# A minibinder for a DUF4878 domain-containing protein

The target is a DUF4878 domain-containing protein from a Spirochaetales bacterium.

Target sequence: MEDVNVKITQEEYKKTFQEVERVIEELNSIIKAGDYNRWEQYLTPMFIASVMDPENLKKINEQPLLKRNRIEIKTLHDYFMYVVVPSRASVRLDDLIFTDQNKVKAFMFVRQDPVLIYQLEKIGETWKISVW

Starting binder sequence: NDEEEEAQALIAVAGSILYGGYDIEEELKEFAGSNPDYFRRHAKRNKRSEAEVIAALKEAFEEGAKSLDEYLKKQ

In silico complex, binder last:
Amino acid sequence: MEDVNVKITQEEYKKTFQEVERVIEELNSIIKAGDYNRWEQYLTPMFIASVMDPENLKKINEQPLLKRNRIEIKTLHDYFMYVVVPSRASVRLDDLIFTDQNKVKAFMFVRQDPVLIYQLEKIGETWKISVW
Amino acid sequence: NDEEEEAQALIAVAGSILYGGYDIEEELKEFAGSNPDYFRRHAKRNKRSEAEVIAALKEAFEEGAKSLDEYLKKQ
Repeated sequence: MEDVNVKITQEEYKKTFQEVERVIEELNSIIKAGDYNRWEQYLTPMFIASVMDPENLKKINEQPLLKRNRIEIKTLHDYFMYVVVPSRASVRLDDLIFTDQNKVKAFMFVRQDPVLIYQLEKIGETWKISVW
Repeated sequence: NDEEEEAQALIAVAGSILYGGYDIEEELKEFAGSNPDYFRRHAKRNKRSEAEVIAALKEAFEEGAKSLDEYLKKQ
């Protein structure tokens, strides 16, 4: 059984790791500052459509942590404030998986175990937060 | 410091699993099922069963969720 993983050279991996690490560090800074407008510029239309899909919003709003605290996510700005700001301000890039030459899954190791922190797609010269 | 870094990482775990608002076990199965070779090799390299890795991730999520809950109470 194999993951969907595209063959890439070690040089391609290293170059991409550096590019993605720089983007994650910029995102950390943007998120720590609470800068919604700058954060939004790092999103693909696919990511925005996914977060704002009515079925996905229903699932998010049924999350016990949000219900218990009487928080409802209605806008992308709400998602930024209540999900992104508390959970993505200080993430670290530890490993990448390529699902396509320009699509990566970024992992951070927490207590030795991998946690998916971002799915990123390269569009032009920049890596943006996406989903697939 | 190491304690602050770990606390931030645990909150990040909670955020990575927040997508459905459903059973943590279901979310962890989806993570493992979406990247089966990666997950299996990780477990083998660390000389742990896959079940042990899932249990550790569940514990990390539960700790991060407590911190996330405290953050949300203040908002």

The structures and binding outcomes described here all come from computational prediction, not measurement.

## The binder's loops and helix 4

Gly21→Arg/Arg48→Lys probably leaves the binder holding the target far less tightly, going by the prediction. In the starting design, binder Gly21 grazes target Gln63 and Pro64, and binder Arg48 forms a salt bridge with target Asp113. Lysine keeps the charge but has less reach. The mutant has no reliable placement on the target, so neither mutation can be singled out. The starting sequence remains the working design.

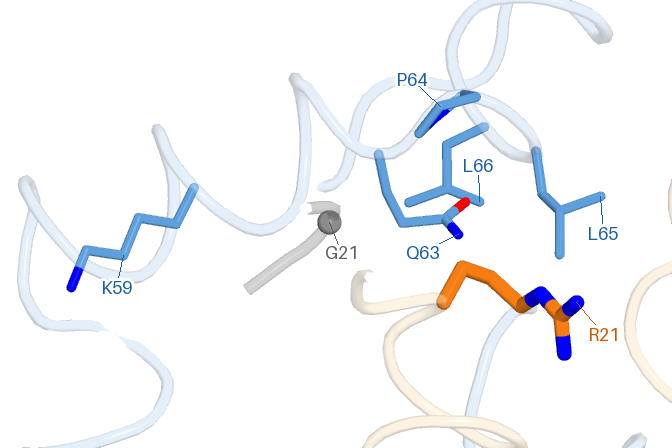
Gly21→Arg overlaid on the earlier pose near target Lys59, Gln63 and Pro64, with the old side chain gray, the new one orange and target residues blue. In every panel, a dashed line is a polar contact in that particular model; the text counts only contacts that most of the models share.

Binding-wise, the Glu6→Lys/Ala56→Asn/Asp69→Pro/Tyr71→Asn mutant is predicted to be severely impaired. Binder Asn56 gains hydrogen bonds to target Arg111 and Asp113, but the other three positions lose their hold. Gone are the salt bridges from binder Glu6 and Asp69 to target Arg111 and Arg68, and the contact of binder Tyr71 with target Pro86. Proline may also distort helix 4. The binder shifts, and the mutant is dropped.

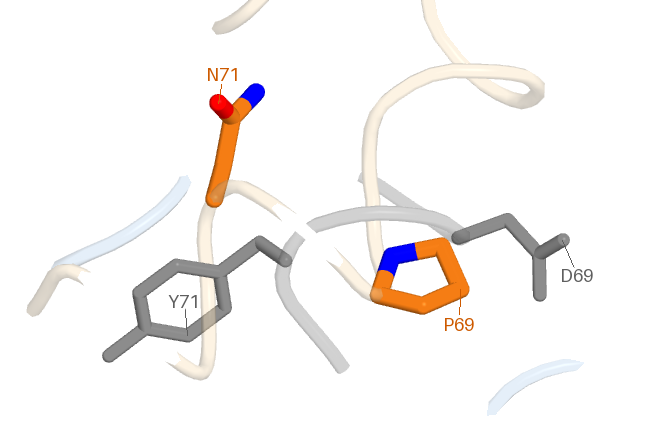
Asp69→Pro and Tyr71→Asn, with the old binder overlaid on the new pose and no target residue close enough to draw.

The thing to know about Gly21→Arg/Tyr22→Leu/Glu63→Leu/Tyr71→Trp is that it strengthens the predicted interaction. Binder Arg21 now lies against target Asn56 and Ile60, and the larger ring of binder Trp71 covers target Val85 as well as Pro86. Binder Leu22 trades contacts with target Lys59 and Glu62 for a backbone hydrogen bond to target Gln63, while binder Leu63 gives up a salt bridge to target Arg111.

Broader packing plausibly outweighs the lost polar contacts, and all four mutations enter the working design. Since Arg21 is acceptable here, suspicion for the first mutant shifts toward Lys48.

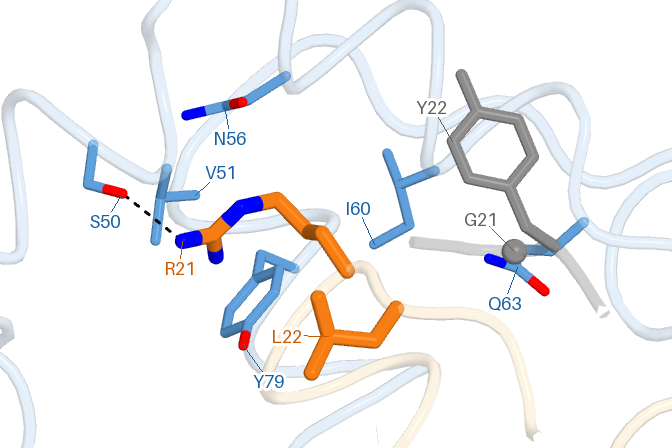
Gly21→Arg and Tyr22→Leu near target Asn56, Ile60 and Gln63, with the old binder overlaid on the new pose.

## The binder's first three helices

Tyr19→Ile/Ser34→Glu probably loosens the modelled binding. Binder Tyr19 touches target Phe47, Tyr79, Val83 and Arg88, whereas the smaller isoleucine meets target Trp132. Binder Glu34 turns a glancing contact with target Lys105 into a salt bridge, but binder Arg21 and Leu22 lose the contacts they have just gained. A new charge pair evidently does not guarantee a better interface, and the working design stays as it is.

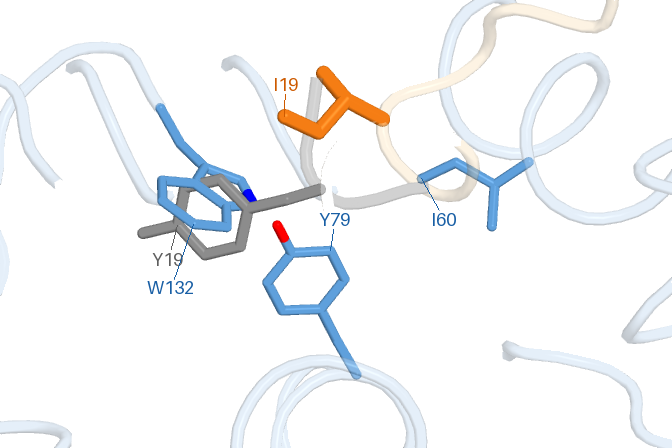
Tyr19→Ile near target Ile60, Tyr79 and Trp132, with the old binder overlaid on the new pose.

For Leu22→Pro/Tyr38→Phe, predicted binding is badly impaired, and no dependable pose emerges. Proline restricts the loop where binder Leu22 makes its backbone hydrogen bond to target Gln63. Phenylalanine lacks the hydroxyl with which binder Tyr38 bonds to target Asp95. Either change could matter, and neither is kept.

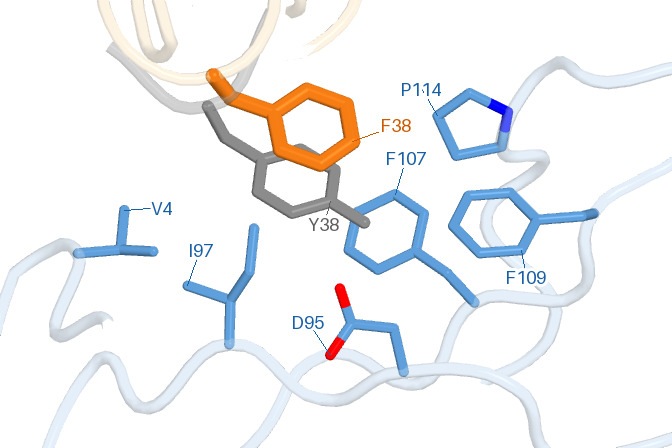
Tyr38→Phe overlaid on the earlier pose among target Asp95, Ile97, Phe107 and Pro114.

Arg41→Lys/Asn46→Tyr is expected to weaken the interaction greatly. Binder position 41 has no lasting target contact with either side chain, and position 46 only brushes target Gln112 before and after. Farther away, binder Arg21 loses target Ile60 and binder Leu22 loses its hydrogen bond. The local contacts do not explain so large a drop, and the pair is discarded.

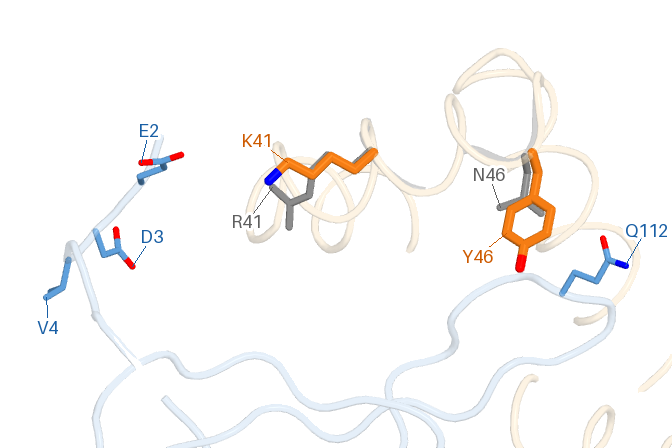
Arg41→Lys and Asn46→Tyr with target Glu2, Asp3, Val4 and Gln112.

Val13→Ala/Trp71→Gln probably leaves the binder much more loosely attached in the model. Binder Val13 rests against target Val110 and Val115, and binder Trp71 against target Val85 and Pro86. Neither the short alanine nor the polar glutamine maintains these contacts, and the binder changes position. Removing nonpolar surface from two helices at once is a likely cause, so the working design retains both residues.

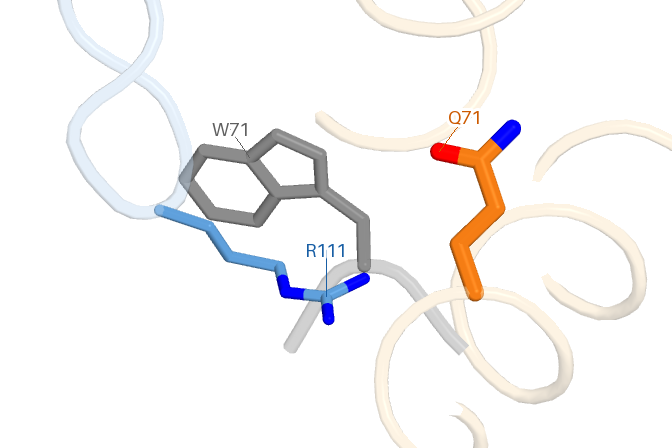
Trp71→Gln with target Arg111, the old binder overlaid on the new pose.

## Helix 4 and the target's polar patches

In binding terms, the Gly20→Ala/Ala65→Val mutant is predicted to be improved. Binder Ala20 just reaches target Trp132, where glycine makes no steady contact. Binder Val65 keeps a light touch on target Leu65 and adds one on target Arg68. These gains seem too small to explain the result, although alanine favors a helix more than glycine does and may steady helix 1. Both mutations are carried forward.

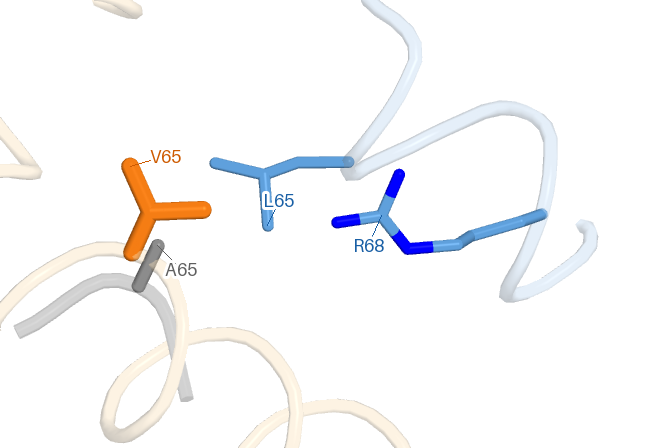
Ala65→Val beside target Leu65 and Arg68.

The main point about Ala56→Ser/Glu59→Lys is that it weakens the computed interaction. Binder Ser56 gains a hydrogen bond to target Asp113, which alanine only skims. However, the charge reversal at binder position 59 removes a salt bridge to target Arg111, and binder Glu6 loses some contact with that arginine too. Placing a positive charge near it is the likelier problem. The mutant is set aside.

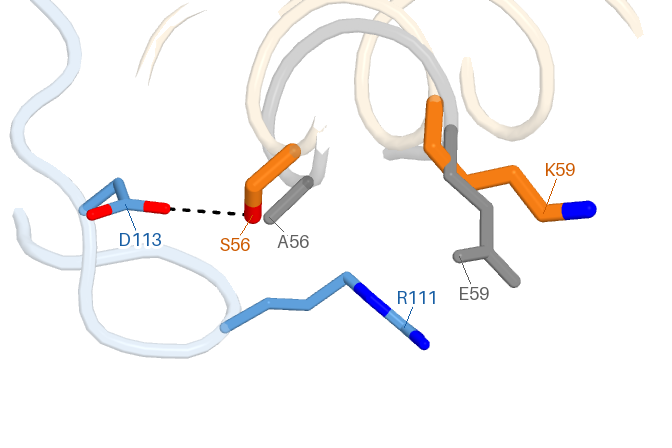
Ala56→Ser and Glu59→Lys with target Arg111 and Asp113.

Ser16→Tyr/Arg21→Ile/Phe31→Met/Val53→Arg probably makes binding far weaker, as modelled. Binder Tyr16 leans on target Leu116 and Trp132 but forfeits serine's hydrogen bonds to target Arg88 and the Leu116 backbone. Binder Met31 meets target Val115 in place of Phe107 and Pro114. Binder Ile21 keeps arginine's neighbors, and binder Arg53 makes no more of target Asp113 than valine does.

Hydrogen bonds from binder Asn35 and His42 also disappear. The changes at 16 and 31 look the most disruptive, but none of the four is tested alone, and none is kept.

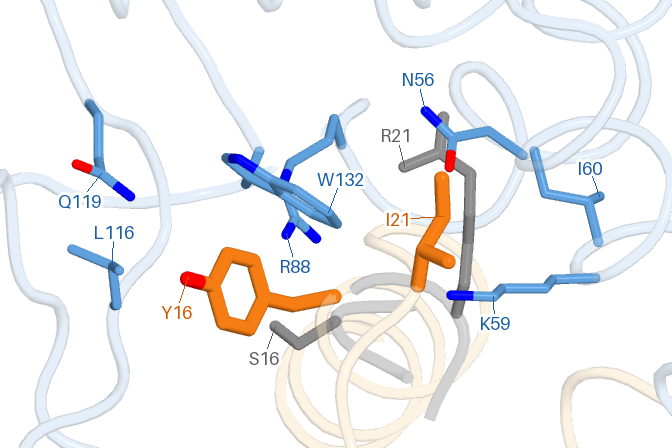
Arg21→Ile and Ser16→Tyr with target Asn56, Lys59, Ile60, Arg88, Leu116 and Trp132.

Binding-wise, Glu6→Asp/Tyr38→Phe is predicted to be impaired. Binder Asp6, one carbon shorter than glutamate, loses the salt bridge to target Arg111. Binder Phe38 still sits against target Ile97, Phe107 and Pro114, but the hydrogen bonds to target Asp95 and Asp3 are gone. Even conservative mutations can cost contacts that need exact reach or a particular polar group. The working design is unchanged.

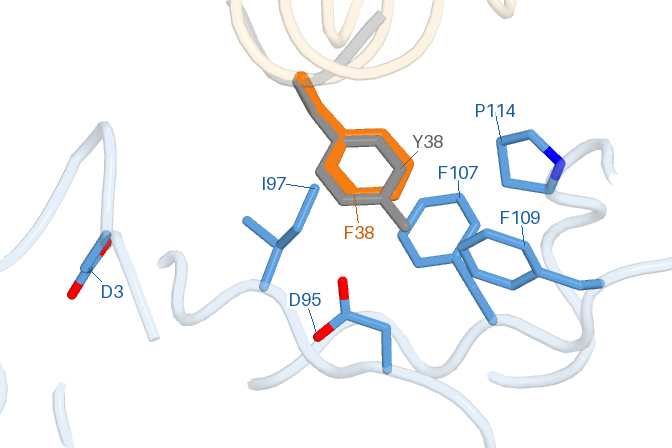
Tyr38→Phe among target Asp3, Asp95, Ile97, Phe107 and Pro114.

What matters about Asn35→Gln/Trp71→Asp is that it sharply weakens the predicted interaction, leaving no trustworthy pose. Glutamine lengthens the binder side chain that hydrogen-bonds to target Lys105, while aspartate puts a small charged group where a broad ring covered target Val85 and Pro86. This is the third poor result with a smaller polar residue at binder position 71, though always alongside other mutations. The pair is dropped.

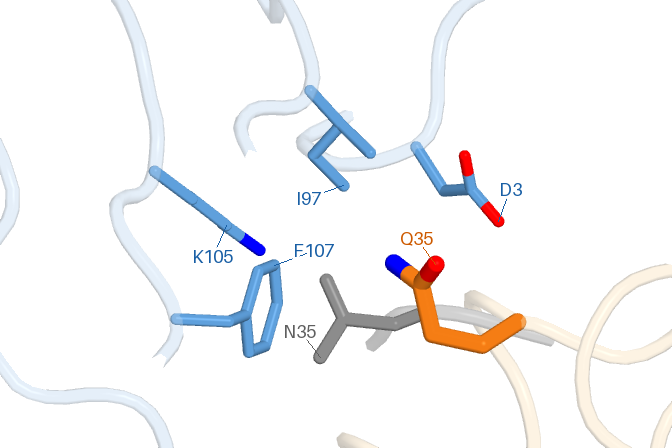
Asn35→Gln overlaid on the earlier pose near target Asp3, Ile97, Lys105 and Phe107.

Glu59→Val/Leu63→Asp probably leaves the binder less tightly bound in the prediction. The salt bridge to target Arg111 moves from binder Glu59 to binder Asp63, a turn along helix 4. Binder Leu10 gains contact with that arginine, while binder Glu6 loses some. The contacts give no clear cause, but valine and aspartate both suit a helix less well than the residues they replace. Neither is adopted.

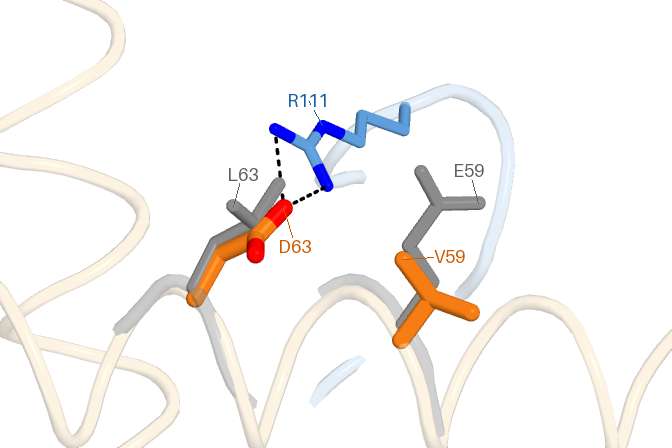
Glu59→Val and Leu63→Asp around target Arg111.

## Where helices 1 and 4 meet the target

The Tyr19→Ile/Ala56→Ser mutant is improved in predicted binding. Binder Ile19 keeps tyrosine's contacts with target Val83 and Trp132 while giving up Phe47 and Arg88. Binder Ser56 again hydrogen-bonds to target Asp113, and binder Leu18 picks up target Leu65.

Both mutations join the working design. Each appeared earlier in a mutant that fared worse, which suggests that their former partners, Glu34 and Lys59, were the liabilities.

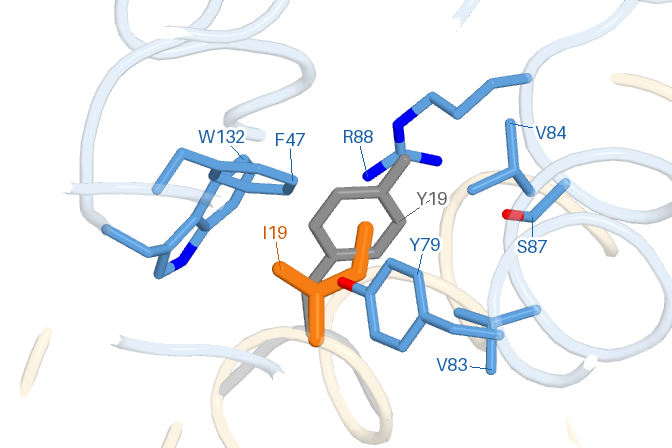
Tyr19→Ile among target Phe47, Val83, Arg88 and Trp132.

The thing to know about Ile17→Leu/Ser67→His is that it is expected to strengthen binding. Binder position 17 only brushes target Gln63 either way, and position 67 has no stable target contact. Elsewhere, binder Ser16 gains contact with target Trp132 and binder Leu22 loses its hydrogen bond. Direct contacts explain little here, though leucine's greater liking for helices could help. Both mutations are kept.

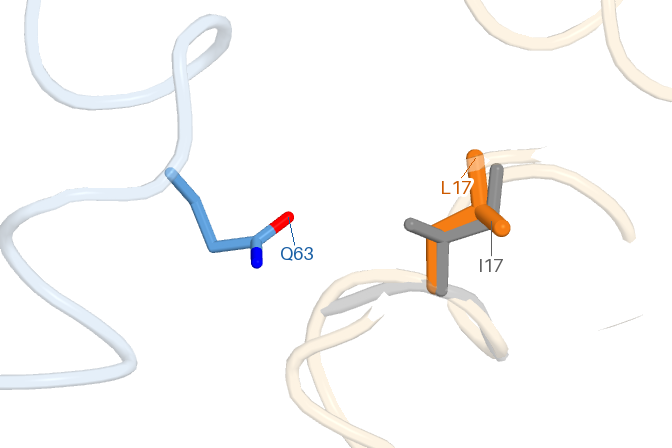
Ile17→Leu beside target Gln63.

Ser34→Gly/Asp69→Tyr probably reduces the modelled affinity a great deal. Binder Tyr69 still touches target Leu65, Arg68 and Asn69, but without aspartate's salt bridge to the arginine or hydrogen bond to the asparagine. Bulk seems a poor substitute for that pairing. Binder Gly34 loses only a faint contact with target Asp3, although it may also loosen helix 2. The working design stands.

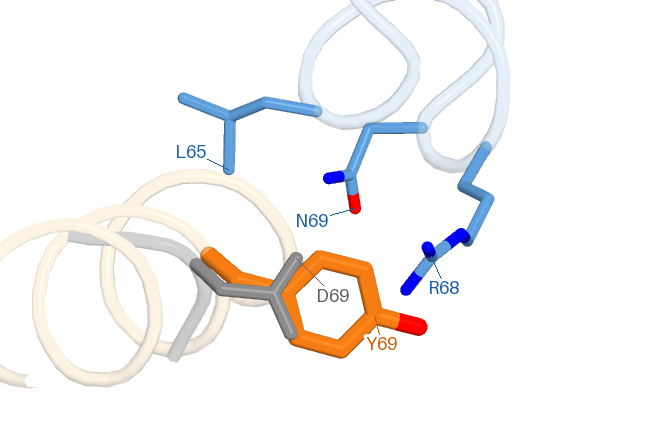
Asp69→Tyr against target Leu65, Arg68 and Asn69.

Binding-wise, the Ile19→Tyr/Leu63→Glu mutant is predicted to be essentially unchanged. Restoring tyrosine at binder position 19 adds target Val83 and Arg88 to the contact with Trp132. Binder Glu63 forms a salt bridge with target Arg111 as binder Glu59 loses its own, suggesting that the two acids can stand in for each other here. With no clear gain, the working design keeps Ile19 and Leu63.

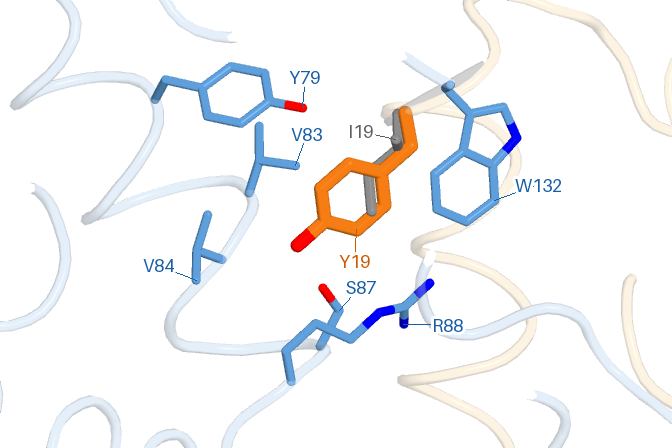
Ile19→Tyr among target Val83, Arg88 and Trp132.

## The whole interface

The best design is the working design reached with Ile17→Leu/Ser67→His. It also carries Tyr19→Ile, Gly20→Ala, Gly21→Arg, Tyr22→Leu, Ala56→Ser, Glu63→Leu, Ala65→Val and Tyr71→Trp. Its interface is modelled with confidence, and its predicted binding is far better than that of the starting design.

Final binder sequence: NDEEEEAQALIAVAGSLLIARLDIEEELKEFAGSNPDYFRRHAKRNKRSEAEVIASLKEAFELGVKHLDEWLKKQ

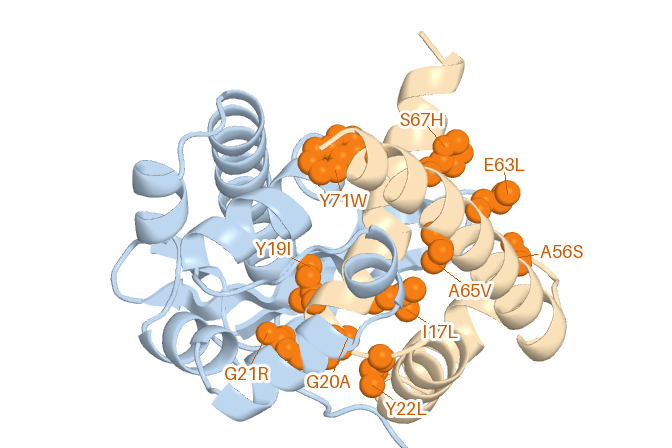
The final complex, with the target pale blue, the binder pale orange and side chains that differ from the start as orange spheres.

Mutations always come in groups here, so preferences at single positions are inferences. The predictions favor nonpolar binder side chains over the target's hydrophobic patches: Val13 against target Val110 and Val115, Leu18 against target Leu65, Leu66 and Val83, Phe31 against target Phe107, and a large aromatic at 71 over target Val85 and Pro86. Binder position 19, beside target Trp132, appears to accept isoleucine or tyrosine, and binder Arg21 lies along target Asn56, Lys59 and Ile60.

They also favor well-matched polar partners. Binder Tyr38 offers a ring to target Ile97, Phe107 and Pro114 and a hydroxyl to target Asp95. Binder Ser16 bonds to target Arg88 and Leu116, binder Asn35 to target Lys105, and binder Asp69 to target Arg68 and Asn69. Target Asp113 is met by binder His42, Arg48 and Ser56, and target Arg111 by a binder glutamate at 59 or 63.

The predictions argue against lysine facing target Arg111, smaller polar residues at binder position 71, and proline at 22 or 69. They likewise disfavor giving up the hydroxyl of binder Tyr38, or trading the polar bonds of binder Ser16 and Asp69 for bulk.